# Reshaping a minibinder against a bacterial glutathione peroxidase

The surface covered by this minibinder, on a bacterial glutathione peroxidase, was a patch of aromatic and aliphatic side chains with charged residues around it, built from helices and neighbouring loops. Every structure, and every gain, loss or neutral effect described here, came from computation rather than measurement.

Target sequence: MSVYDYSYQSMEGKKVSLREYAGKVLVLVNTASKCGFTPQYEGLEKLYRKYRDQGLMVVGFPCNQFYQQEPGTNEEVQSFCKLRYGVTFPLSQKIEVRGENAHPLYRYLTSHTKFQGIGDKPEHQDFGKLLQKLYGKDVNDSSIKWNFTKFLIDRSGEIAGRFEPTTTPDEMEAAVKGCL

Starting binder: GNDPLFRGVKTRADAALVVRLPAKFFVLEDEGMVRRIMRSARENLSEPMTEIFKELLDEARRQ

Structure prediction before any mutation:
């Protein structure tokens, strides 16, 4: 069982199997347009452009579950990402990433990974307080905690890492390179 | 009233903490977002505490 057993609906309404990306390194990220972390689209696009010719693919999964920070239609989401952040990597239609109706890919990703924590940097203390308020005793379970959680998938389709929102795309670069 | 963001908010200091989190992780320039946050505050806080929260949120939005 690997990510290649899963598919997503593209913004154009086509079913895209992740097996189409076999042999590529993948970054899979749940996204939102109205989040404090939304500027990370810039770093994700930079990472994609830098390494796409070496086999990196990035796929964004818009999700409205974190305080309705992705309220627009799929068309509005795609237009926003392209016009505001110059995003050229593919986006899925909006999905759920946690709970009873989570997309099968995200059930797979979370069942095979652990929450990585957010580290001890002073600038991340307030995010830690937010997660503690939202999730309490469940803050360390494997569920997606917020927008811009990233998964790194190696060229064989195996999960190579999980990166919480506080890990920027620039901070992921060494791990991405390690999989190329 | 089941929004965990407002759980345990009893004082102005509690409300100030709760405002700081949306100010950092939400887009407060979005009027729809602000309306949703305020609706949740009204459903989860006493009327006096909701007014304190609104005052603090309005101040945060001006920064």
């Amino acid at each position: 069982m690997s990510v290649y057993d899963y598919s997503y609906q593209s913004m154009e309404g086509k079913k895209v199997s992740l097996r189409e990306y076999a042999g590529k390194v993948l970054v899979l990220v749940n996204t939102a347009s109205k989040c404090g972390f939304t500027p990370q689209y810039e770093g994700l696009e930079k990472l994609y452009r830098k390494y796409r010719d070496q086999g990196l693919m990035v796929v964004g999964f818009p999700c409205n579950q974190f305080y309705q920070q992705e309220p627009g239609t799929n068309e509005e989401v795609q237009s926003f990402c392209k016009l505001r952040y110059g995003v050229t990597f593919p986006l899925s239609q909006k999905i759920e990433v946690r709970g009873e109706n989570a997309h099968p890919l995200y059930r797979y990703l979370t069942s095979h990974t652990k929450f990585q924590g957010i580290g001890d940097k002073p600038e991340h203390q307030d995010f830690g307080k937010l997660l503690q308020k939202l999730y309490g005793k469940d803050v360390n379970d494997s569920s997606i905690k917020w927008n811009f959680t990233k998964f790194l998938i190696d060229r064989s389709g195996e999960i190579a890492g999980r990166f919480e929102p506080t890990t920027t795309p620039d901070e992921m670069e060494a791990a991405v390179k390690g999989c190329l | 009233g089941n929004d965990p963001l407002f759980r345990g908010v009893k004082t102005r200091a509690d409300a100030a903490l709760v405002v700081r989190l949306p100010a950092k992780f939400f887009v407060l320039e979005d009027e729809g977002m602000v309306r949703r946050i305020m609706r949740s505050a009204r459903e989860n806080l006493s009327e006096p505490m909701t007014e304190i929260f609104k005052e603090l949120l309005d101040e945060a939005r001006r920064q």

On the target, the helical part comprised Phe37 and the stretch from Asp126 to Leu134, while loops supplied Lys34 to Gly36, Tyr67 to Gln69, and Trp146. The binder laid its first helix against Asp126, Lys129 and Leu130. Its N-terminal loop reached Tyr67, Lys133 and Leu134, the loop after the first helix met Lys34 and Cys35, and its second helix touched Gln68 and Gln69.

A script chose the edits, applying each set to the current lead, which was initially the starting binder.

## 1. p.Val27Asp

The p.Val27Asp variant's predicted grip on the target was tighter than before. In the loop after the binder's first helix, valine had rested against the target's Lys34 and Cys35. Aspartate gave up Cys35, stayed against Lys34 and gained a backbone-to-backbone hydrogen bond with it. That bond may have helped, as may a negative charge near a lysine, although no salt bridge appeared. This variant became the current lead.

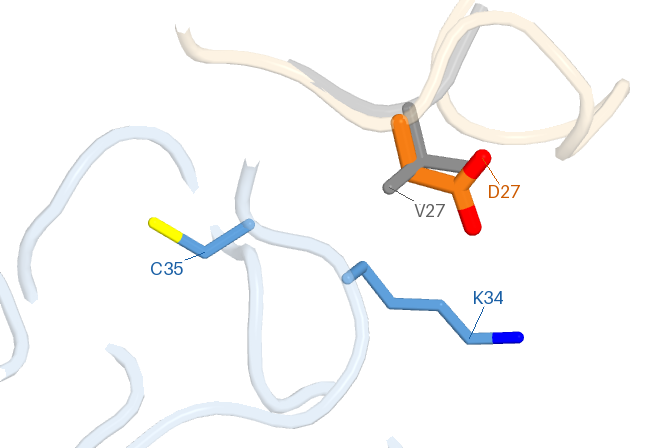
Binder edit p.Val27Asp, with the old side chain gray, the new one orange, and the target's Lys34 and Cys35 blue. In every panel, a dashed line is a polar contact in that particular model; the text goes by what most predictions agree on, which may be fewer bonds.

## 2. p.Leu21Phe

Variant p.Leu21Phe, assessed against the target, showed a large gain in predicted affinity. In the current lead, this first-helix leucine had touched the target's Asp126 and Leu130. Phenylalanine kept both and also reached Lys129, while the binder's Phe25 picked up the target's Trp146. The broader ring probably covered Leu130 and the aliphatic stem of Lys129 more fully. The edit was carried forward.

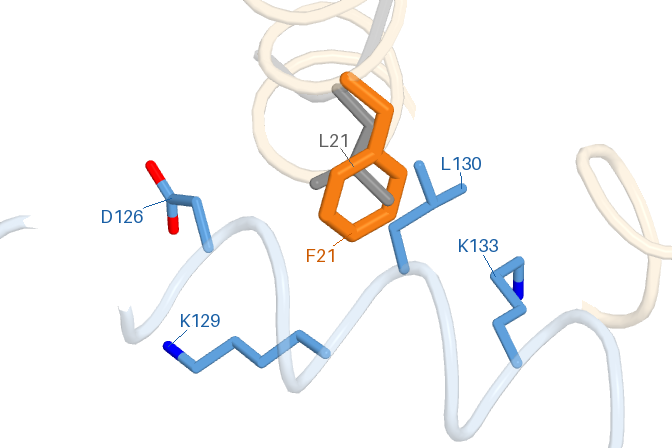
Binder edit p.Leu21Phe beside the target's Asp126, Lys129, Leu130 and Lys133.

## 3. p.Pro48Glu

For p.Pro48Glu, the computed consequence for complex formation was negligible. Position 48, in the binder's third helix, made no stable contact with the target as either proline or glutamate, so the new charge had no evident partner. The current lead stood.

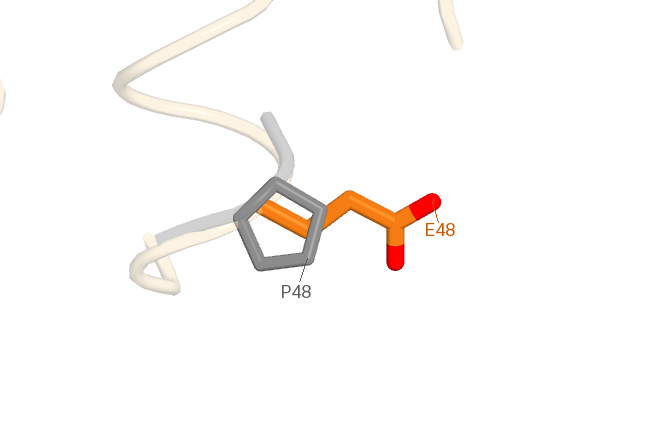
Binder edit p.Pro48Glu, with no target residue near enough to be drawn.

## 4. p.Pro4Glu, p.Arg7Lys, p.Lys24Gln and p.Met33Leu

The variant carrying p.Pro4Glu, p.Arg7Lys, p.Lys24Gln and p.Met33Leu behaved in the model as a severely compromised binder. It could not be placed reliably on the target and was dropped. The binder's Pro4 had touched Leu134, Arg7 had hydrogen-bonded with Lys133, Lys24 had formed a salt bridge with Asp126, and Met33 had leaned on Gln69. Neutral glutamine cannot preserve that bridge, but the loss could not be assigned to any one edit.

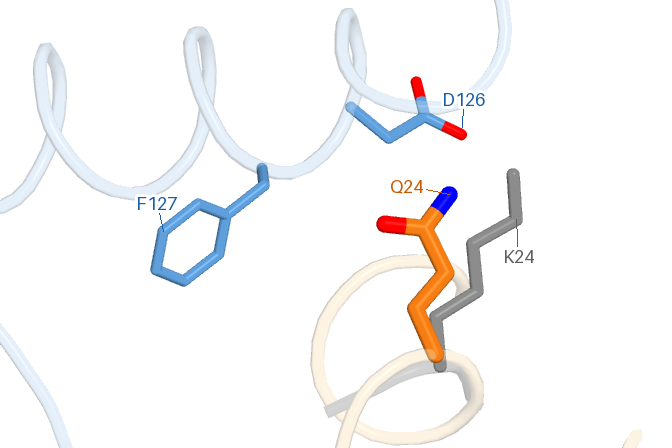
Binder edit p.Lys24Gln near the target's Asp126 and Phe127, with the variant superposed on the earlier design's pose.

## 5. p.Val18Ala, p.Arg20Tyr, p.Lys24Leu and p.Phe26Trp

With p.Val18Ala, p.Arg20Tyr, p.Lys24Leu and p.Phe26Trp applied, predicted binding fell steeply. The binder's Val18 had only grazed Lys133, but Arg20 and Lys24 had both paired with the target's Asp126, and Phe26 had rested against Tyr67 and Trp146. Removing those positive charges while enlarging an interface ring offered several ways to disturb the fit. No dependable arrangement emerged to distinguish them, and the edits were discarded.

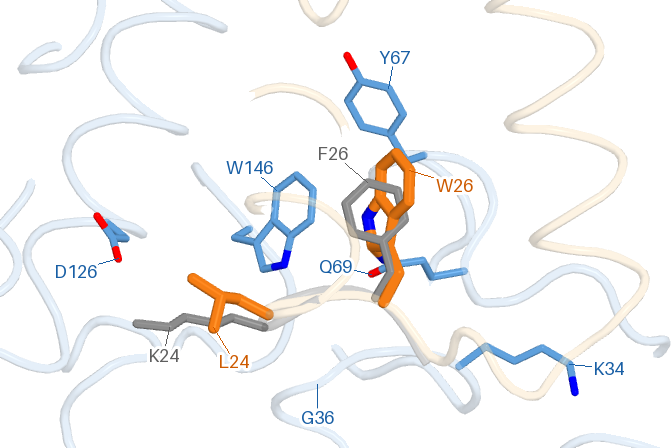
Binder edits p.Phe26Trp and p.Lys24Leu among the target's Lys34, Gly36, Tyr67, Gln69, Asp126 and Trp146.

## 6. p.Phe25Leu

The p.Phe25Leu change seemed to hurt predicted binding badly. At the end of the binder's first helix, Phe25 had nestled among the target's Phe37, Asp126, Phe127, Leu130 and Trp146. Leucine preserved the backbone hydrogen bonds to Gly36 and Gln69 but lost Asp126 and Trp146. Hydrophobicity alone was apparently insufficient, and this aromatic site seemed to need the reach and flat face of the phenyl ring. Phe25 stayed.

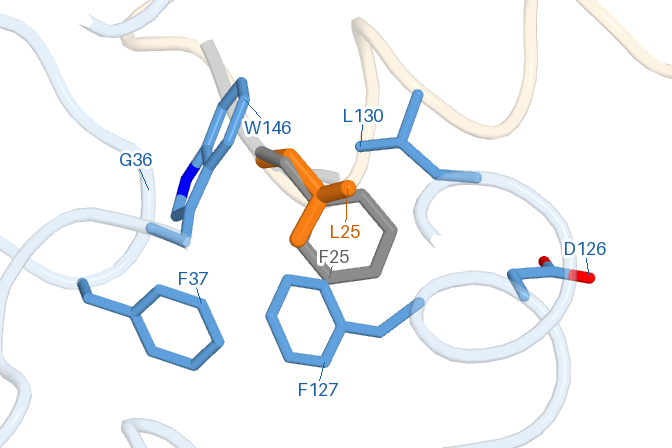
Binder edit p.Phe25Leu amid the target's Gly36, Phe37, Asp126, Phe127, Leu130 and Trp146.

## 7. p.Asp3Ser, p.Leu5Ile, p.Arg20Lys and p.Phe21Tyr

With p.Asp3Ser, p.Leu5Ile, p.Arg20Lys and p.Phe21Tyr, the modelled grip was far looser than before. The binder's Asp3 had hydrogen-bonded to Tyr67, Leu5 had brushed Tyr67, Leu130 and Lys133, Arg20 had bridged to Asp126, and Phe21 had covered Leu130 and its neighbours. These were fairly conservative edits, yet together they left the binder's position uncertain. Small changes in reach and polarity may have added up. None was kept.

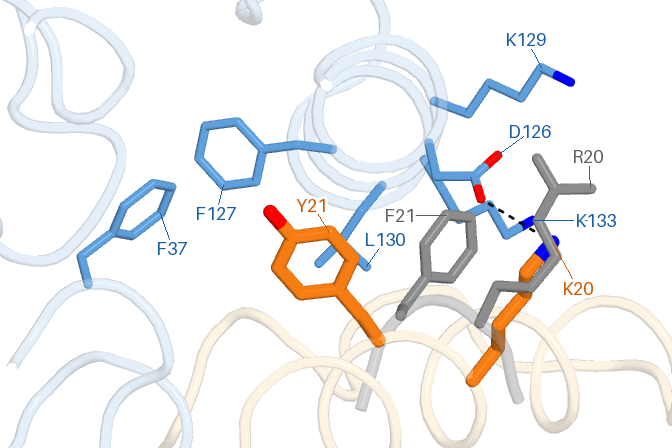
Binder edits p.Phe21Tyr and p.Arg20Lys near the target's Phe37, Asp126, Phe127, Lys129, Leu130 and Lys133.

## 8. p.Arg20Tyr

Variant p.Arg20Tyr showed a large loss in computed affinity. In the binder's first helix, arginine had formed a salt bridge with the target's Asp126, despite lying near the like-charged Lys129. Tyrosine removed both attraction and repulsion, and no convincing complex remained, suggesting that the bridge was worth more than the repulsion cost. This edit alone could therefore have accounted for the result of variant 5. Arg20 was retained.

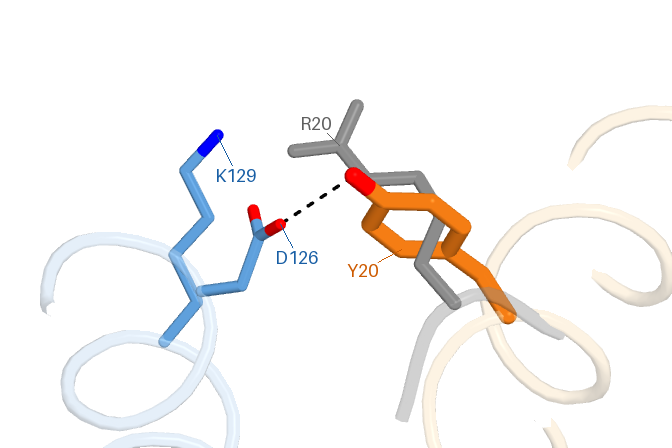
Binder edit p.Arg20Tyr beside the target's Asp126 and Lys129.

## 9. p.Asp14Glu

The p.Asp14Glu edit made no appreciable difference to predicted complex formation. It lengthened an acidic side chain in the binder's first helix, and neither version engaged the target consistently. The current lead was unchanged.

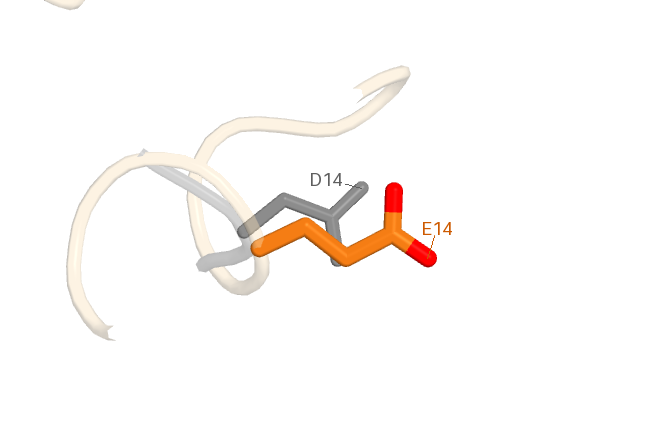
Binder edit p.Asp14Glu, with no target residue close enough to show.

## 10. p.Asp3Leu, p.Val18Glu, p.Phe25Trp and p.Asp30Tyr

The variant combining p.Asp3Leu, p.Val18Glu, p.Phe25Trp and p.Asp30Tyr was modelled as a much poorer binder. The edits removed the side chains that had hydrogen-bonded to the target's Tyr67 and formed a salt bridge with its Lys34, and put a charge at the marginal position 18. Tryptophan may also have been too bulky for the Phe25 site. Without a trustworthy complex these explanations remained inseparable, and the variant was set aside.

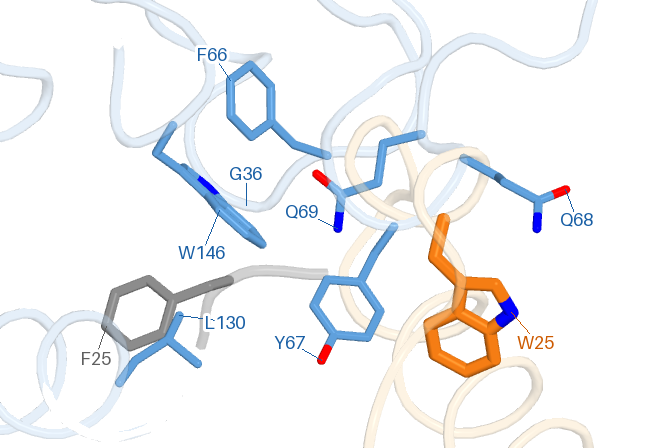
Binder edit p.Phe25Trp, with the variant overlaid on the earlier design's pose, near the target's Gly36, Tyr67, Gln69, Leu130 and Trp146.

## 11. p.Asp3Thr, p.Phe6Asp, p.Phe25Leu and p.Asp30Thr

When p.Asp3Thr, p.Phe6Asp, p.Phe25Leu and p.Asp30Thr were applied, computed binding went down sharply. No reliable binding mode was found. The binder lost the aspartates that had engaged Tyr67 and Lys34, along with a ring that had only skimmed Lys133. Since p.Phe25Leu was already damaging alone, the result said little about the other edits. The current lead stood.

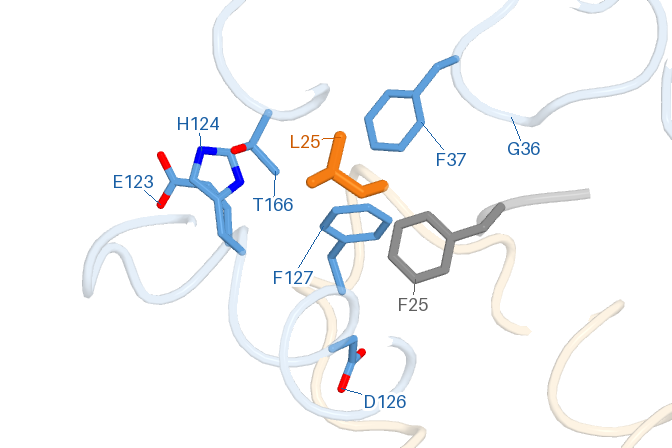
Binder edit p.Phe25Leu, with the variant placed on the earlier design's pose, near the target's Gly36, Phe37, Asp126 and Phe127.

## 12. p.Leu17Glu, p.Pro22Leu, p.Arg35Glu and p.Glu43Arg

Together, p.Leu17Glu, p.Pro22Leu, p.Arg35Glu and p.Glu43Arg seemed to help predicted binding. None of these positions, in the binder's first and second helices, had held a steady target contact, and afterwards only Glu17 grazed Lys129. Elsewhere, the binder's Leu5 and Ile37 settled against Tyr67, and Arg20 packed against Asp126. Meanwhile Phe25 lost Trp146, and both the Asp27 backbone bond and the Asp30 salt bridge to Lys34 disappeared.

This mixed exchange did not clearly explain the gain. Replacing proline may have steadied the first helix, and glutamate may have complemented Lys129, but neither was tested alone. The whole set passed into the current lead.

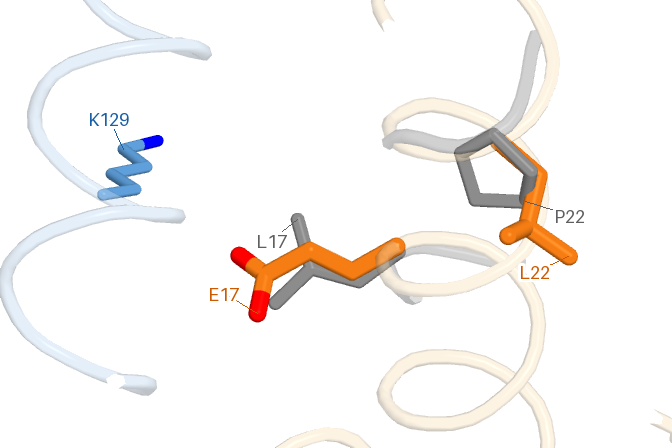
Binder edits p.Leu17Glu and p.Pro22Leu, shown with the target's Lys129.

## 13. p.Leu5Phe, p.Arg20Phe, p.Phe25Leu and p.Asp27Arg

With p.Leu5Phe, p.Arg20Phe, p.Phe25Leu and p.Asp27Arg, the predicted grip was much looser. The variant enlarged the residue touching the target's Tyr67, removed a salt bridge to Asp126, repeated the costly leucine at position 25 and put a positive charge where aspartate had met Lys34. Any of these could have contributed. It had no well-defined position on the target and was not kept.

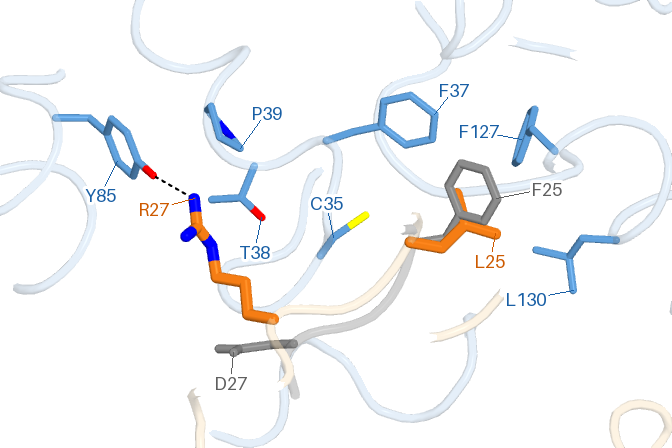
Binder edits p.Phe25Leu and p.Asp27Arg near the target's Cys35, Phe37, Phe127 and Leu130.

## 14. p.Arg7Leu

Variant p.Arg7Leu showed essentially no change in predicted affinity. In the current lead, this N-terminal loop residue hydrogen-bonded to the target's Lys133 through its backbone, and leucine did the same. That probably explained why losing the charged side chain mattered so little. The current lead kept arginine.

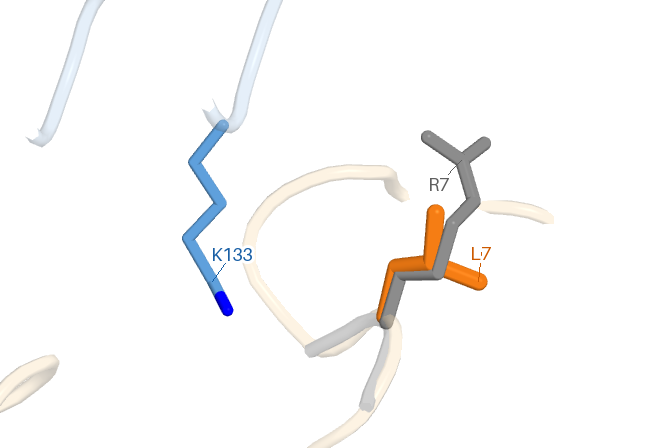
Binder edit p.Arg7Leu beside the target's Lys133.

## 15. p.Asp3Trp, p.Leu5Trp, p.Phe21His and p.Phe25Asn

For p.Asp3Trp, p.Leu5Trp, p.Phe21His and p.Phe25Asn, the modelled consequence for complex formation was a heavy loss. Bulky rings replaced the binder residues beside the target's Tyr67, while smaller, polar side chains replaced the phenylalanines over Leu130. Crowding at one site and poorer hydrophobic burial at the other were plausible, but the complex was too uncertain to confirm either. The edits were dropped.

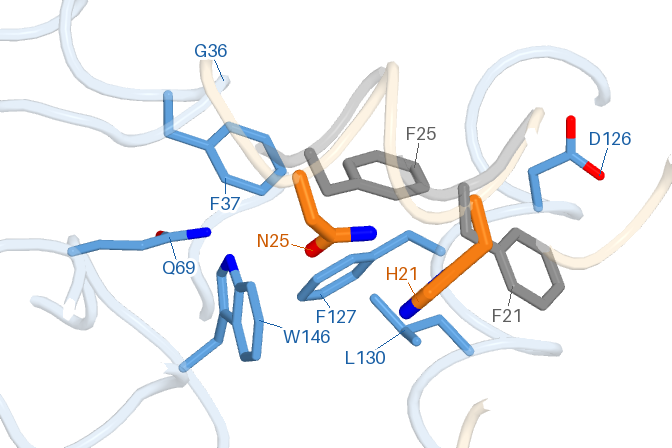
Binder edits p.Phe25Asn and p.Phe21His, with the variant superposed on the earlier design's pose, near the target's Phe37, Phe127, Leu130 and Trp146.

## 16. p.Leu5Asp, p.Arg20Thr, p.Phe21Tyr and p.Phe25Trp

The variant with p.Leu5Asp, p.Arg20Thr, p.Phe21Tyr and p.Phe25Trp behaved computationally as a far weaker binder, and no credible complex was found. Position 5 lost its hydrophobic side chain beside the target's Tyr67, and position 20 lost its charge beside Asp126. Positions 21 and 25 stayed aromatic, which did not suffice in this company, although their own effects were not isolated. The current lead remained.

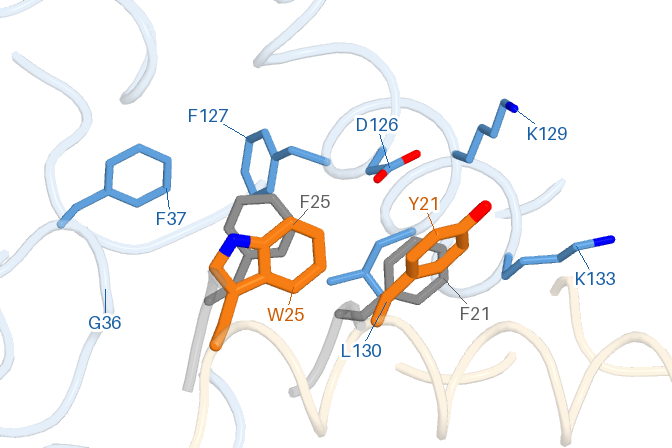
Binder edits p.Phe25Trp and p.Phe21Tyr among the target's Gly36, Phe37, Asp126, Phe127, Lys129, Leu130 and Lys133.

## 17. p.Leu5Asn

With p.Leu5Asn applied, predicted binding dropped steeply. Leucine in the binder's N-terminal loop had lain against the target's Tyr67, whereas the similarly sized but polar asparagine left no dependable complex. That contact had come and gone in earlier variants, so it hardly explained so large an effect. Leucine may also have helped hold the loop in shape. The edit was not kept.

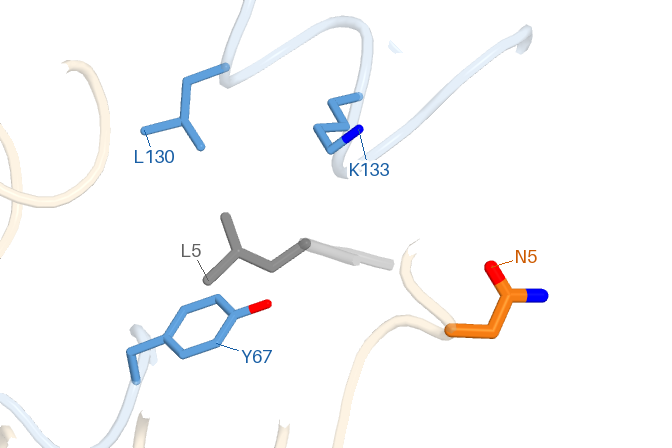
Binder edit p.Leu5Asn, with the variant overlaid on the earlier design's pose, near the target's Tyr67, Leu130 and Lys133.

## What this target wants from a binder

Variant 12 was the best design overall, carrying p.Leu17Glu, p.Leu21Phe, p.Pro22Leu, p.Val27Asp, p.Arg35Glu and p.Glu43Arg. Its interface was modelled with confidence, and its predicted binding was far better than that of the starting binder.

Final binder: GNDPLFRGVKTRADAAEVVRFLAKFFDLEDEGMVERIMRSARRNLSEPMTEIFKELLDEARRQ

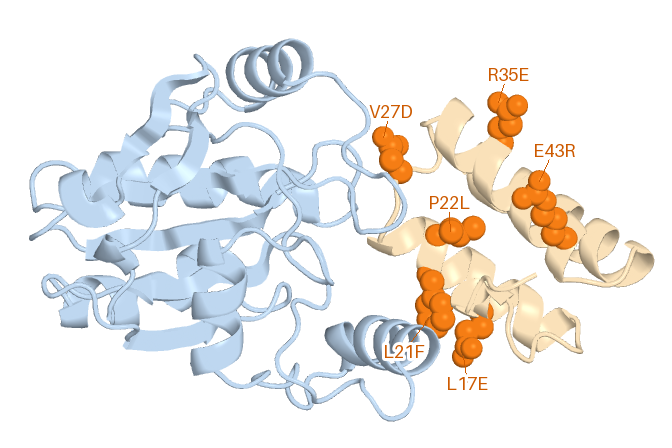
The final complex, with the target pale blue, the binder pale orange, and side chains that differ from the start as orange spheres.

The predictions favored phenylalanine at binder positions 21 and 25, covering the target's Leu130 and, from position 25, Phe37 and Phe127. Leucine was markedly poorer at both. They also favored arginine at position 20 facing Asp126, leucine at position 5 beside Tyr67, and aspartate over valine at position 27 beside Lys34.

The binder's Asp3 and Phe26 at Tyr67, Lys24 at Asp126, and Asp30 at Lys34 were edited only in combinations, so the case for keeping them was less direct. Positions 7, 14 and 48 tolerated the edits tried, and a set of helix edits outside the main contacts brought a predicted gain.

The predictions argued against shrinking Phe25, trading Arg20 for a neutral ring, making Leu5 polar, or editing several interface residues at once.